Substitutions in a helical minibinder against a Thermovirga DUF2703 protein

The target was a DUF2703 domain-containing protein from Thermovirga: MNKIIIRHYSATAPRCQPVDQTIDTLQKVVSEMNPKLENIGFNLELELIRDDKCKVEDINKVTLSCQEMDFEETPLEEIIGVPVDMELCPCQEGSGECRALVVEGKAFQSLPPGLILDGILRVAFSALEQLGGGCGHSCDGCHGCGG

The starting binder had 81 residues: QQEEKERRERISKIMKAFKELAIEFKEMYEKWMEEYFEGKDEEDSEDIEEIAKFIMKRFEKSLEEPLSKIRRLLKEIEKKQ

The two are predicted to dock like this:
């Protein structure tokens, strides 16, 4: 069973609507996709990392990892290939900037489920490539991914 | 001969699993977008439909490369037979 760990990073307070919406979306994706993924040997696990020392640029960050595939923890935006920007966000006091993933010029501070699904699929495909026997230890610039 | 048959069976299973997963992902995404629009009538609704189509197109593109690779592998195995 390949366990794909999805981590979400935030501070304990203050709370922001985009952060809460992202957490809600992640919970829905994990809950509804797990039965479907278990049929093909995958399991999703959501970890909410709350740290008062969380840097502003890491608040609302989402990463994926899979130890069984040696898939190092990688930010979602890197997996799916979209830029990240910092934008003013509707947090309460302490005006601040929030992470936003940028898709075709539009910034998303709360993550749409389609981007999360895209990331999960790319991680799952990496495991299927290994099973298909396409990439051994030496054949495909596999060490390019570790860096 | 027996190893080639087993390899083809494994690859066929992967292809089938991937296709089923893709269908289920698309159905779930369409459901979630319907629920999202039902709860929001105003703010970003104009752009949200356009962005939802773009995100779905990205998702479909992400499926095409792996499916294409698997189809090629199956054709190569069939040619050897």
């Amino acid at each position: 069973m390949n366990k794909i760990i999805i981590r979400h990073y935030s501070a304990t307070a203050p709370r922001c609507q985009p952060v809460d919406q992202t957490i809600d979306t992640l919970q829905k994706v994990v809950s509804e996709m797990n039965p479907k993924l278990e049929n093909i040997g995958f399991n999703l696990e959501l970890e909410l990392i709350r740290d008062d020392k969380c840097k502003v640029e890491d608040i609302n960050k989402v990463t994926l990892s899979c130890q069984e595939m040696d898939f190092e923890e990688t930010p979602l935006e890197e997996i799916i290939g979209v830029p990240v920007d910092m934008e003013l966000c509707p947090c309460q006091e302490g005006s601040g900037e929030c992470r936003a993933l940028v898709v075709e010029g539009k910034a998303f501070q709360s993550l749409p489920p389609g981007l999360i699904l895209d990331g999960i699929l790319r991680v799952a495909f990496s495991a299927l490539e290994q099973l298909g026997g396409g990439c051994g230890h030496s054949c495909d610039g596999c060490h390019g991914c570790g860096g | 001969q027996q190893e080639e048959k087993e390899r083809r069976e494994r690859i066929s299973k992967i292809m089938k699993a991937f296709k089923e997963l893709a269908i289920e992902f698309k159905e779930m995404y369409e459901k979630w977008m319907e629920e999202y629009f039902e709860g929001k009538d105003e703010e970003d609704s104009e752009d949200i439909e356009e962005i939802a189509k773009f995100i779905m197109k990205r998702f479909e593109k992400s499926l095409e490369e792996p499916l294409s690779k698997i189809r090629r592998l199956l054709k190569e195995i069939e040619k050897k037979q």

The binder laid two helices across a largely helical site. The target offered nonpolar side chains there, including Met33, Ile40, Leu117, Leu121, Phe125 and Leu128, alongside charged ones such as Lys36, Asp118 and Arg122. Its strands contributed Val103, Lys106 and Phe108, next to a loop running through Pro112. All structures and binding outcomes here were computed, and none was measured. Each step was compared with the parent sequence, the best design up to that point.

The binder with I14L/K40Q/F54A was predicted to be a stronger hit than the starting design and became the parent sequence. In the first helix, Leu14 kept target Leu128 and traded Leu131 for Ile40. In the second, Ala54 still touched target Glu104 but gave up Val103, while binder position 40 made no steady contact before or after. Binder Tyr36 also gained target Phe108 and Leu111, so the benefit may have come from repacking, with no single substitution clearly responsible.

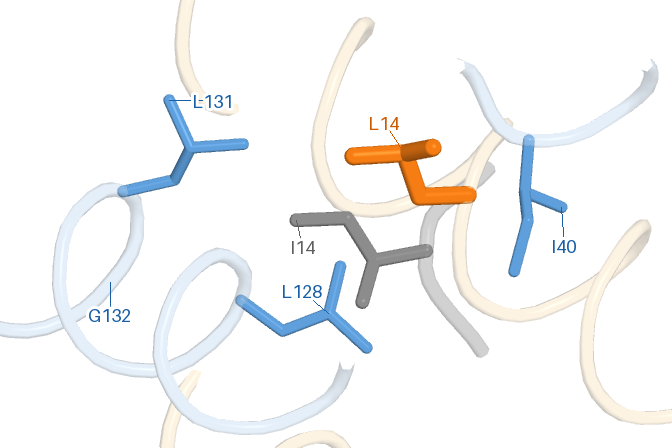
I14L is shown with the old side chain in gray, the new one in orange, and target Ile40, Leu128, Leu131 and Gly132 in blue. Only one of the repeated predictions is pictured each time, with dashes for its possible hydrogen bonds; the text follows the consensus of the predictions, so the two can differ.

With Y36T/K69H engineered in, the target was expected to find the binder a looser partner, and the pair was dropped. Binder Tyr36 had covered target Phe108 and the Ser110 to Pro113 stretch, hydrogen-bonding to the Ser110 backbone. The short threonine held none of this. Binder His69 replaced a salt bridge to target Glu129 with a hydrogen bond, though the missing ring seemed the larger cost.

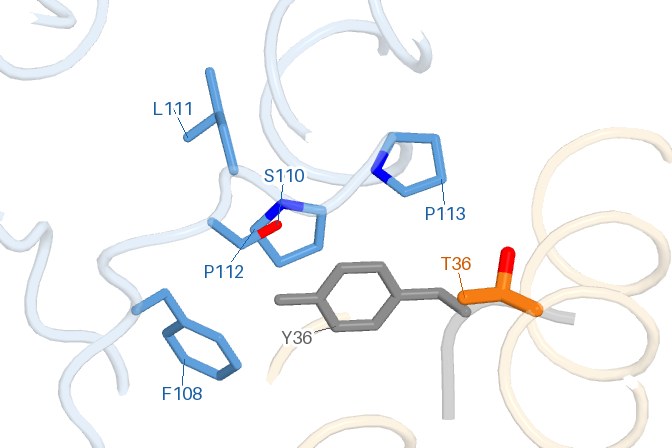
Y36T is shown with target Phe108, Ser110, Leu111, Pro112 and Pro113.

Making A17I/I55K sent predicted binding sharply down, so the parent sequence stayed. No reliable bound structure emerged. Binder Ala17 had only grazed target Ile40, whereas Ile55 had nestled among target Val103, Phe108, Pro112, Gly114 and Leu115. Burying a lysine's charge in that nonpolar pocket would plausibly be costly.

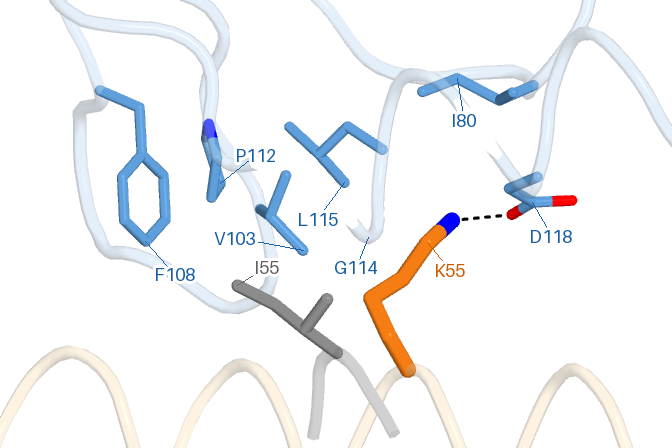
I55K is shown with target Val103, Phe108, Pro112, Gly114 and Leu115.

The computed outcome of Y36E/E65L for engagement of the target was a loss, and it was discarded. The variant could not be placed with confidence. Glutamate was probably a poor stand-in for the binder ring lying on target Phe108, Pro112 and Pro113, and Leu65 could not make the salt bridge that binder Glu65 had formed with target Arg122.

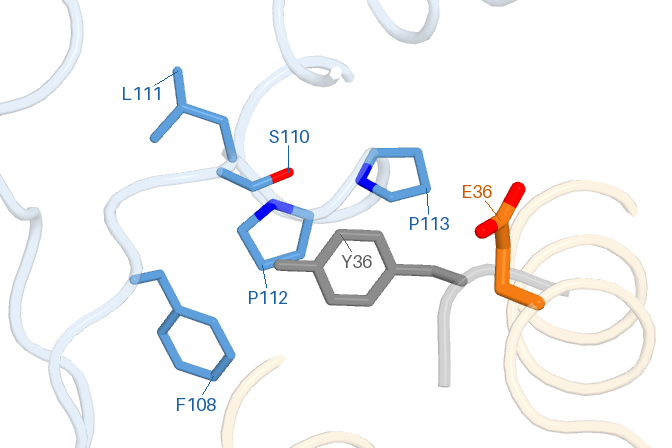
Y36E, laid onto the earlier design's pose, is shown with target Phe108 and Ser110 to Pro113.

The binder with A17K/P66D was a stronger predicted hit and was carried forward. Lys17 packed on target Ile40, which alanine had hardly reached. Asp66 kept the contact with target Phe125 and formed a salt bridge to Arg122, as binder Glu65 lost its own. Removing a proline may also have steadied the second helix, and binder Ile70 now reached target Phe125.

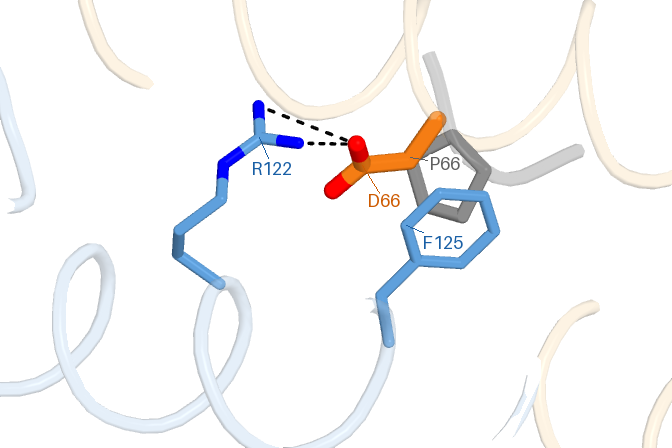
P66D is shown with target Arg122 and Phe125.

Given M15T/K17I, the target was predicted to find a far looser partner, and the parent sequence was kept. Thr15 lost methionine's faint contact with target Leu128 and Gly132, while Ile17 still packed on target Ile40. These small differences explained little. Both added side chains branch at the beta carbon, which helices tend to disfavor, and that may have contributed.

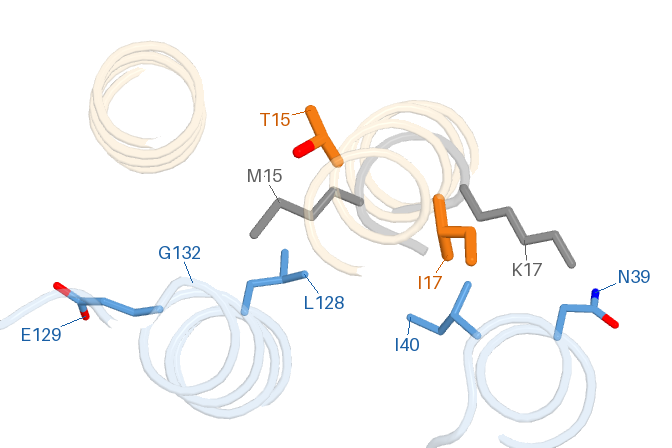
K17I and M15T are shown with target Asn39, Ile40, Leu128, Glu129 and Gly132.

With I11V/D66R, modelled binding went up, and this became the parent sequence. Val11 touched target Leu131 and Gly132 just as isoleucine had. Arg66 gave up the salt bridge and packed on target Arg122 and Phe125, despite bringing two positive charges together. A negative charge was evidently not required here, and arginine's long side chain may have paid its way through packing.

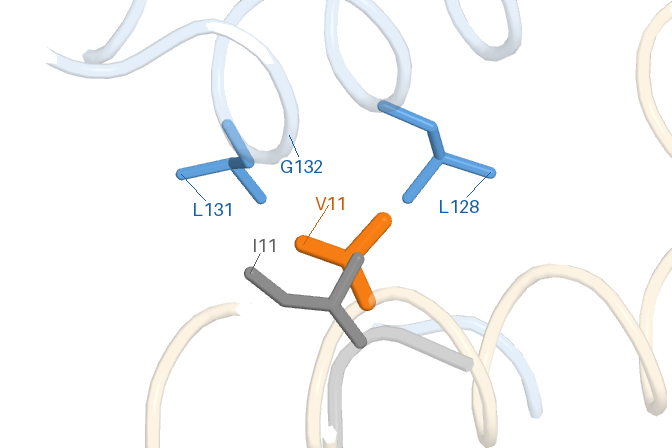
I11V is shown with target Leu128, Leu131 and Gly132.

The predicted outcome of S62W/K69P was a large loss, and neither substitution was kept. Binder Ser62 had hydrogen-bonded to target Asp118 and Arg122. Tryptophan instead packed on target Arg122 and Phe125, and the binder shifted on the site. Pro69 lost lysine's contacts with target Phe125 and Glu129. Either bulk in a small polar slot or a proline within the helix could have done the damage.

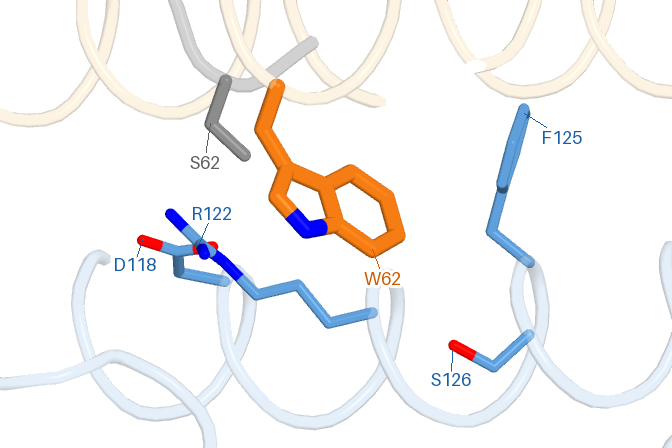
S62W is shown with target Asp118, Arg122, Phe125 and Ser126.

The binder with R8I/M28A was computed to be a much weaker hit and was set aside. Binder position 8 had no steady target contact in either form. Binder Met28 had stretched across target Glu32, Met33 and Lys36, but alanine reached only Met33. The likely cost was the long side chain that had covered this part of the target helix.

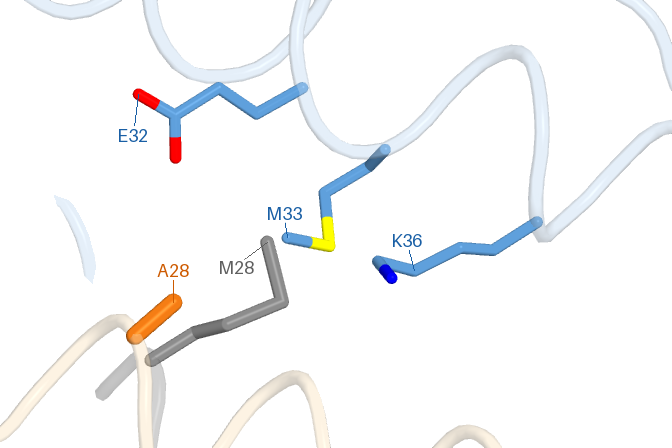
M28A is shown with target Glu32, Met33 and Lys36.

With F25R/K80M built in, the target was expected to find a much looser partner, so the parent sequence stood. The prediction gave no dependable binding position. Binder Lys80 had been clear of the target, but Phe25 had sat against target Met33, Lys36 and Leu121. Arginine would put a charge into that mostly nonpolar cleft, near an existing positive one.

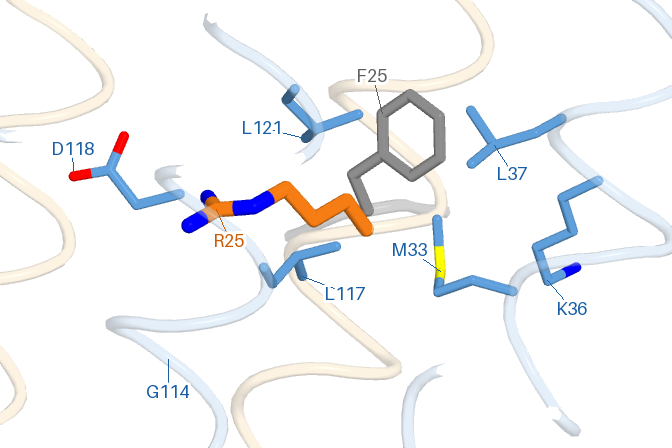
F25R is shown with target Met33, Lys36, Leu37, Leu117 and Leu121.

Making L21F/M28N lowered predicted binding greatly, and the variant was dropped. Phe21 extended leucine's contact with target Lys36 to Met33, Leu37 and Leu121, while Asn28 merely brushed Lys36. Farther along, binder Tyr36 and Phe37 lost target Phe108. The added packing did not rescue the design, perhaps because binder position 28 was again too short or the new ring disturbed the fit.

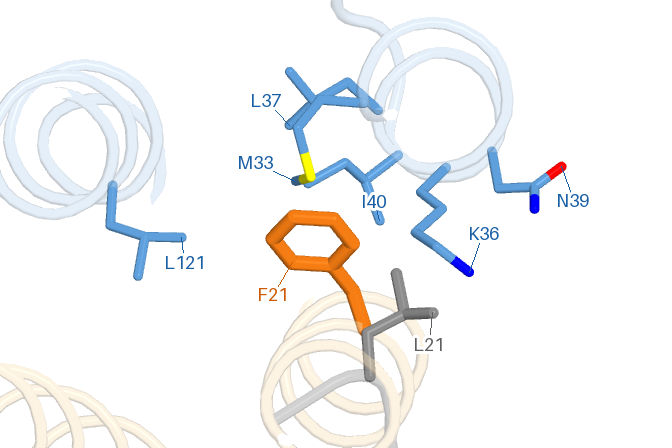
L21F is shown with target Met33, Lys36, Leu37, Ile40 and Leu121.

The modelled outcome of F59V/I70V was a heavy loss, leaving the parent sequence unchanged. Binder Phe59 had packed on target Leu117, Asp118 and Leu121, whereas valine only skimmed Gly114 and Leu117. Val70 kept target Phe125 and added Leu128, so a gap left by the ring in the middle of the interface was the likelier cause.

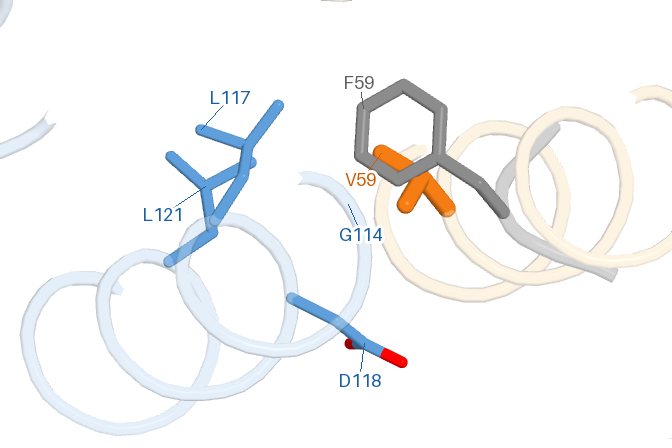
F59V is shown with target Gly114, Leu117, Asp118 and Leu121.

The binder with Y29S/K69E was a far weaker predicted hit and was not retained. Ser29 scarcely reached target Gly114 and Leu117, which tyrosine had covered. Glu69 lost the packing on target Phe125 and turned a salt bridge with target Glu129 into a meeting of like charges. Lost cover and repulsion could both have mattered.

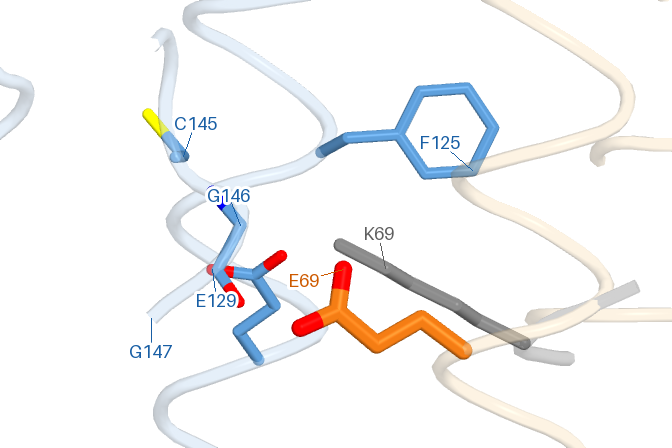
K69E is shown with target Phe125, Glu129 and Cys145 to Gly147.

Given F25E/Q40S, the target was computed to find a far looser partner, and the pair was discarded. Binder position 40 remained out of steady contact. Glu25 touched target Leu117 and Leu121 but lost Met33 and Lys36. With both charges now tried at binder position 25, the simplest inference was that the cleft preferred a large nonpolar group.

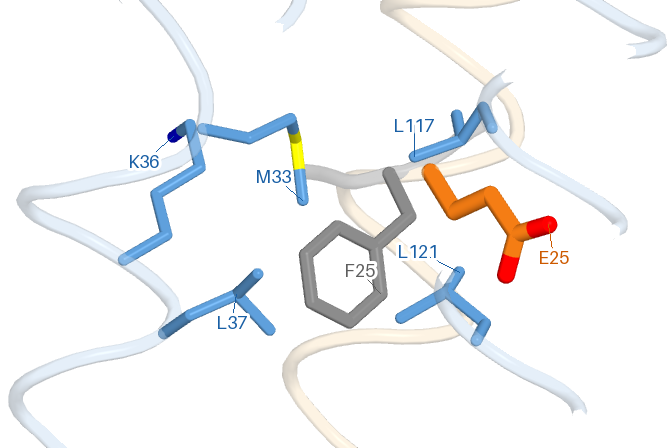
F25E is shown with target Met33, Lys36, Leu37, Leu117 and Leu121.

With E4S/E35Q, expected binding went down steeply, so the parent sequence remained. Binder position 4 made no steady contact either way. Binder Glu35 had formed a salt bridge with target Lys28, which neutral glutamine could not keep. That may have mattered, although the contacts did not fully explain so large a drop.

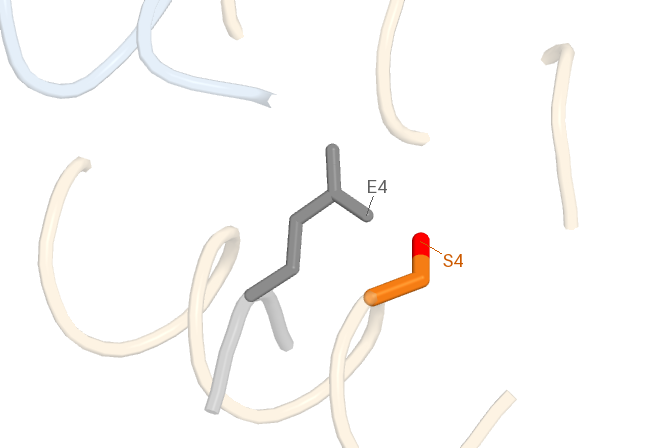
E4S is shown with the old binder laid onto the new pose and no target residue close enough to draw.

The predicted outcome of Y36W/E65R was an improvement, and it became the parent sequence. Trp36 gave up target Phe108 and the hydrogen bond to the Ser110 backbone, but packed along target Ser110, Leu111, Pro112 and Pro113. Binder Phe37 gained target Lys106, and position 65 had no steady contact before or after. Alongside the threonine and glutamate variants, this suggested that the loop favored a broad aromatic face.

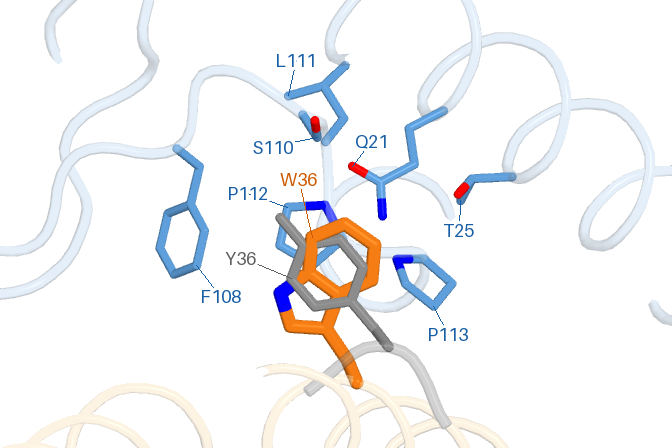
Y36W is shown with target Phe108, Ser110, Leu111, Pro112 and Pro113.

The binder with W32L/E76T was predicted to be a much weaker hit and was dropped. Binder position 76 stayed clear of the target. Trp32 had spanned target Lys28, Val29, Glu32, Met33, Pro113 and Leu117, with a hydrogen bond to Glu32. Leucine kept only Lys28, Pro113 and Leu117, and the binder shifted, suggesting that tryptophan's size and ring NH had helped anchor it.

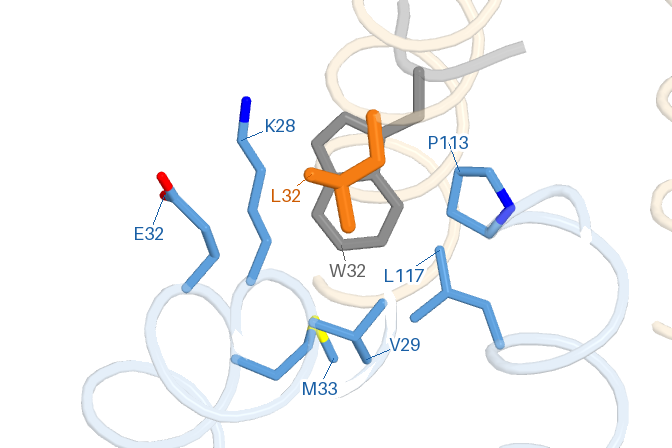
W32L is shown with target Lys28, Val29, Glu32, Met33, Pro113 and Leu117.

The best design overall carried I11V/I14L/A17K/Y36W/K40Q/F54A/E65R/P66R. It had a confidently modelled interface and was predicted to bind far better than the start. Its sequence was: QQEEKERRERVSKLMKKFKELAIEFKEMYEKWMEEWFEGQDEEDSEDIEEIAKAIMKRFEKSLERRLSKIRRLLKEIEKKQ

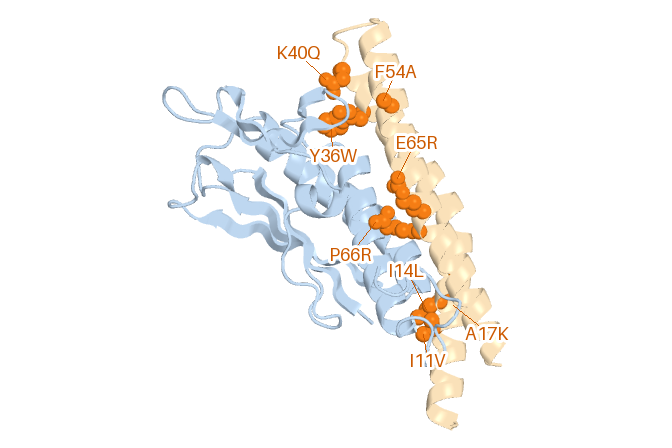
The whole final complex is shown with the target in pale blue, the binder in pale orange, and side chains that differ from the start as orange spheres.

Substitutions were always made in groups, so the lessons for single positions are inferences. The predictions favored large nonpolar binder side chains at the center: Phe25 against target Met33 and Leu121, Met28 across target Glu32 to Lys36, Trp32 between target Val29 and Pro113, and Phe59 on target Leu117 and Leu121. They also favored an aromatic at binder position 36 over the target's proline-bearing loop, Tyr29 by target Gly114, and a nonpolar residue at binder position 55 beside target Val103 and Phe108. Binder Leu14 and Phe18 covered target Ile40 and Leu128.

Around this core, the favored designs kept binder Glu35 opposite target Lys28, a small polar Ser62 by target Arg122, and Lys69 on target Phe125. Binder position 66 accepted either charge in place of proline. The changes to avoid, by these predictions, were charges at binder positions 25 and 55, smaller replacements for the central side chains, isoleucine at 17, bulk at 62, and proline or an acid at 69.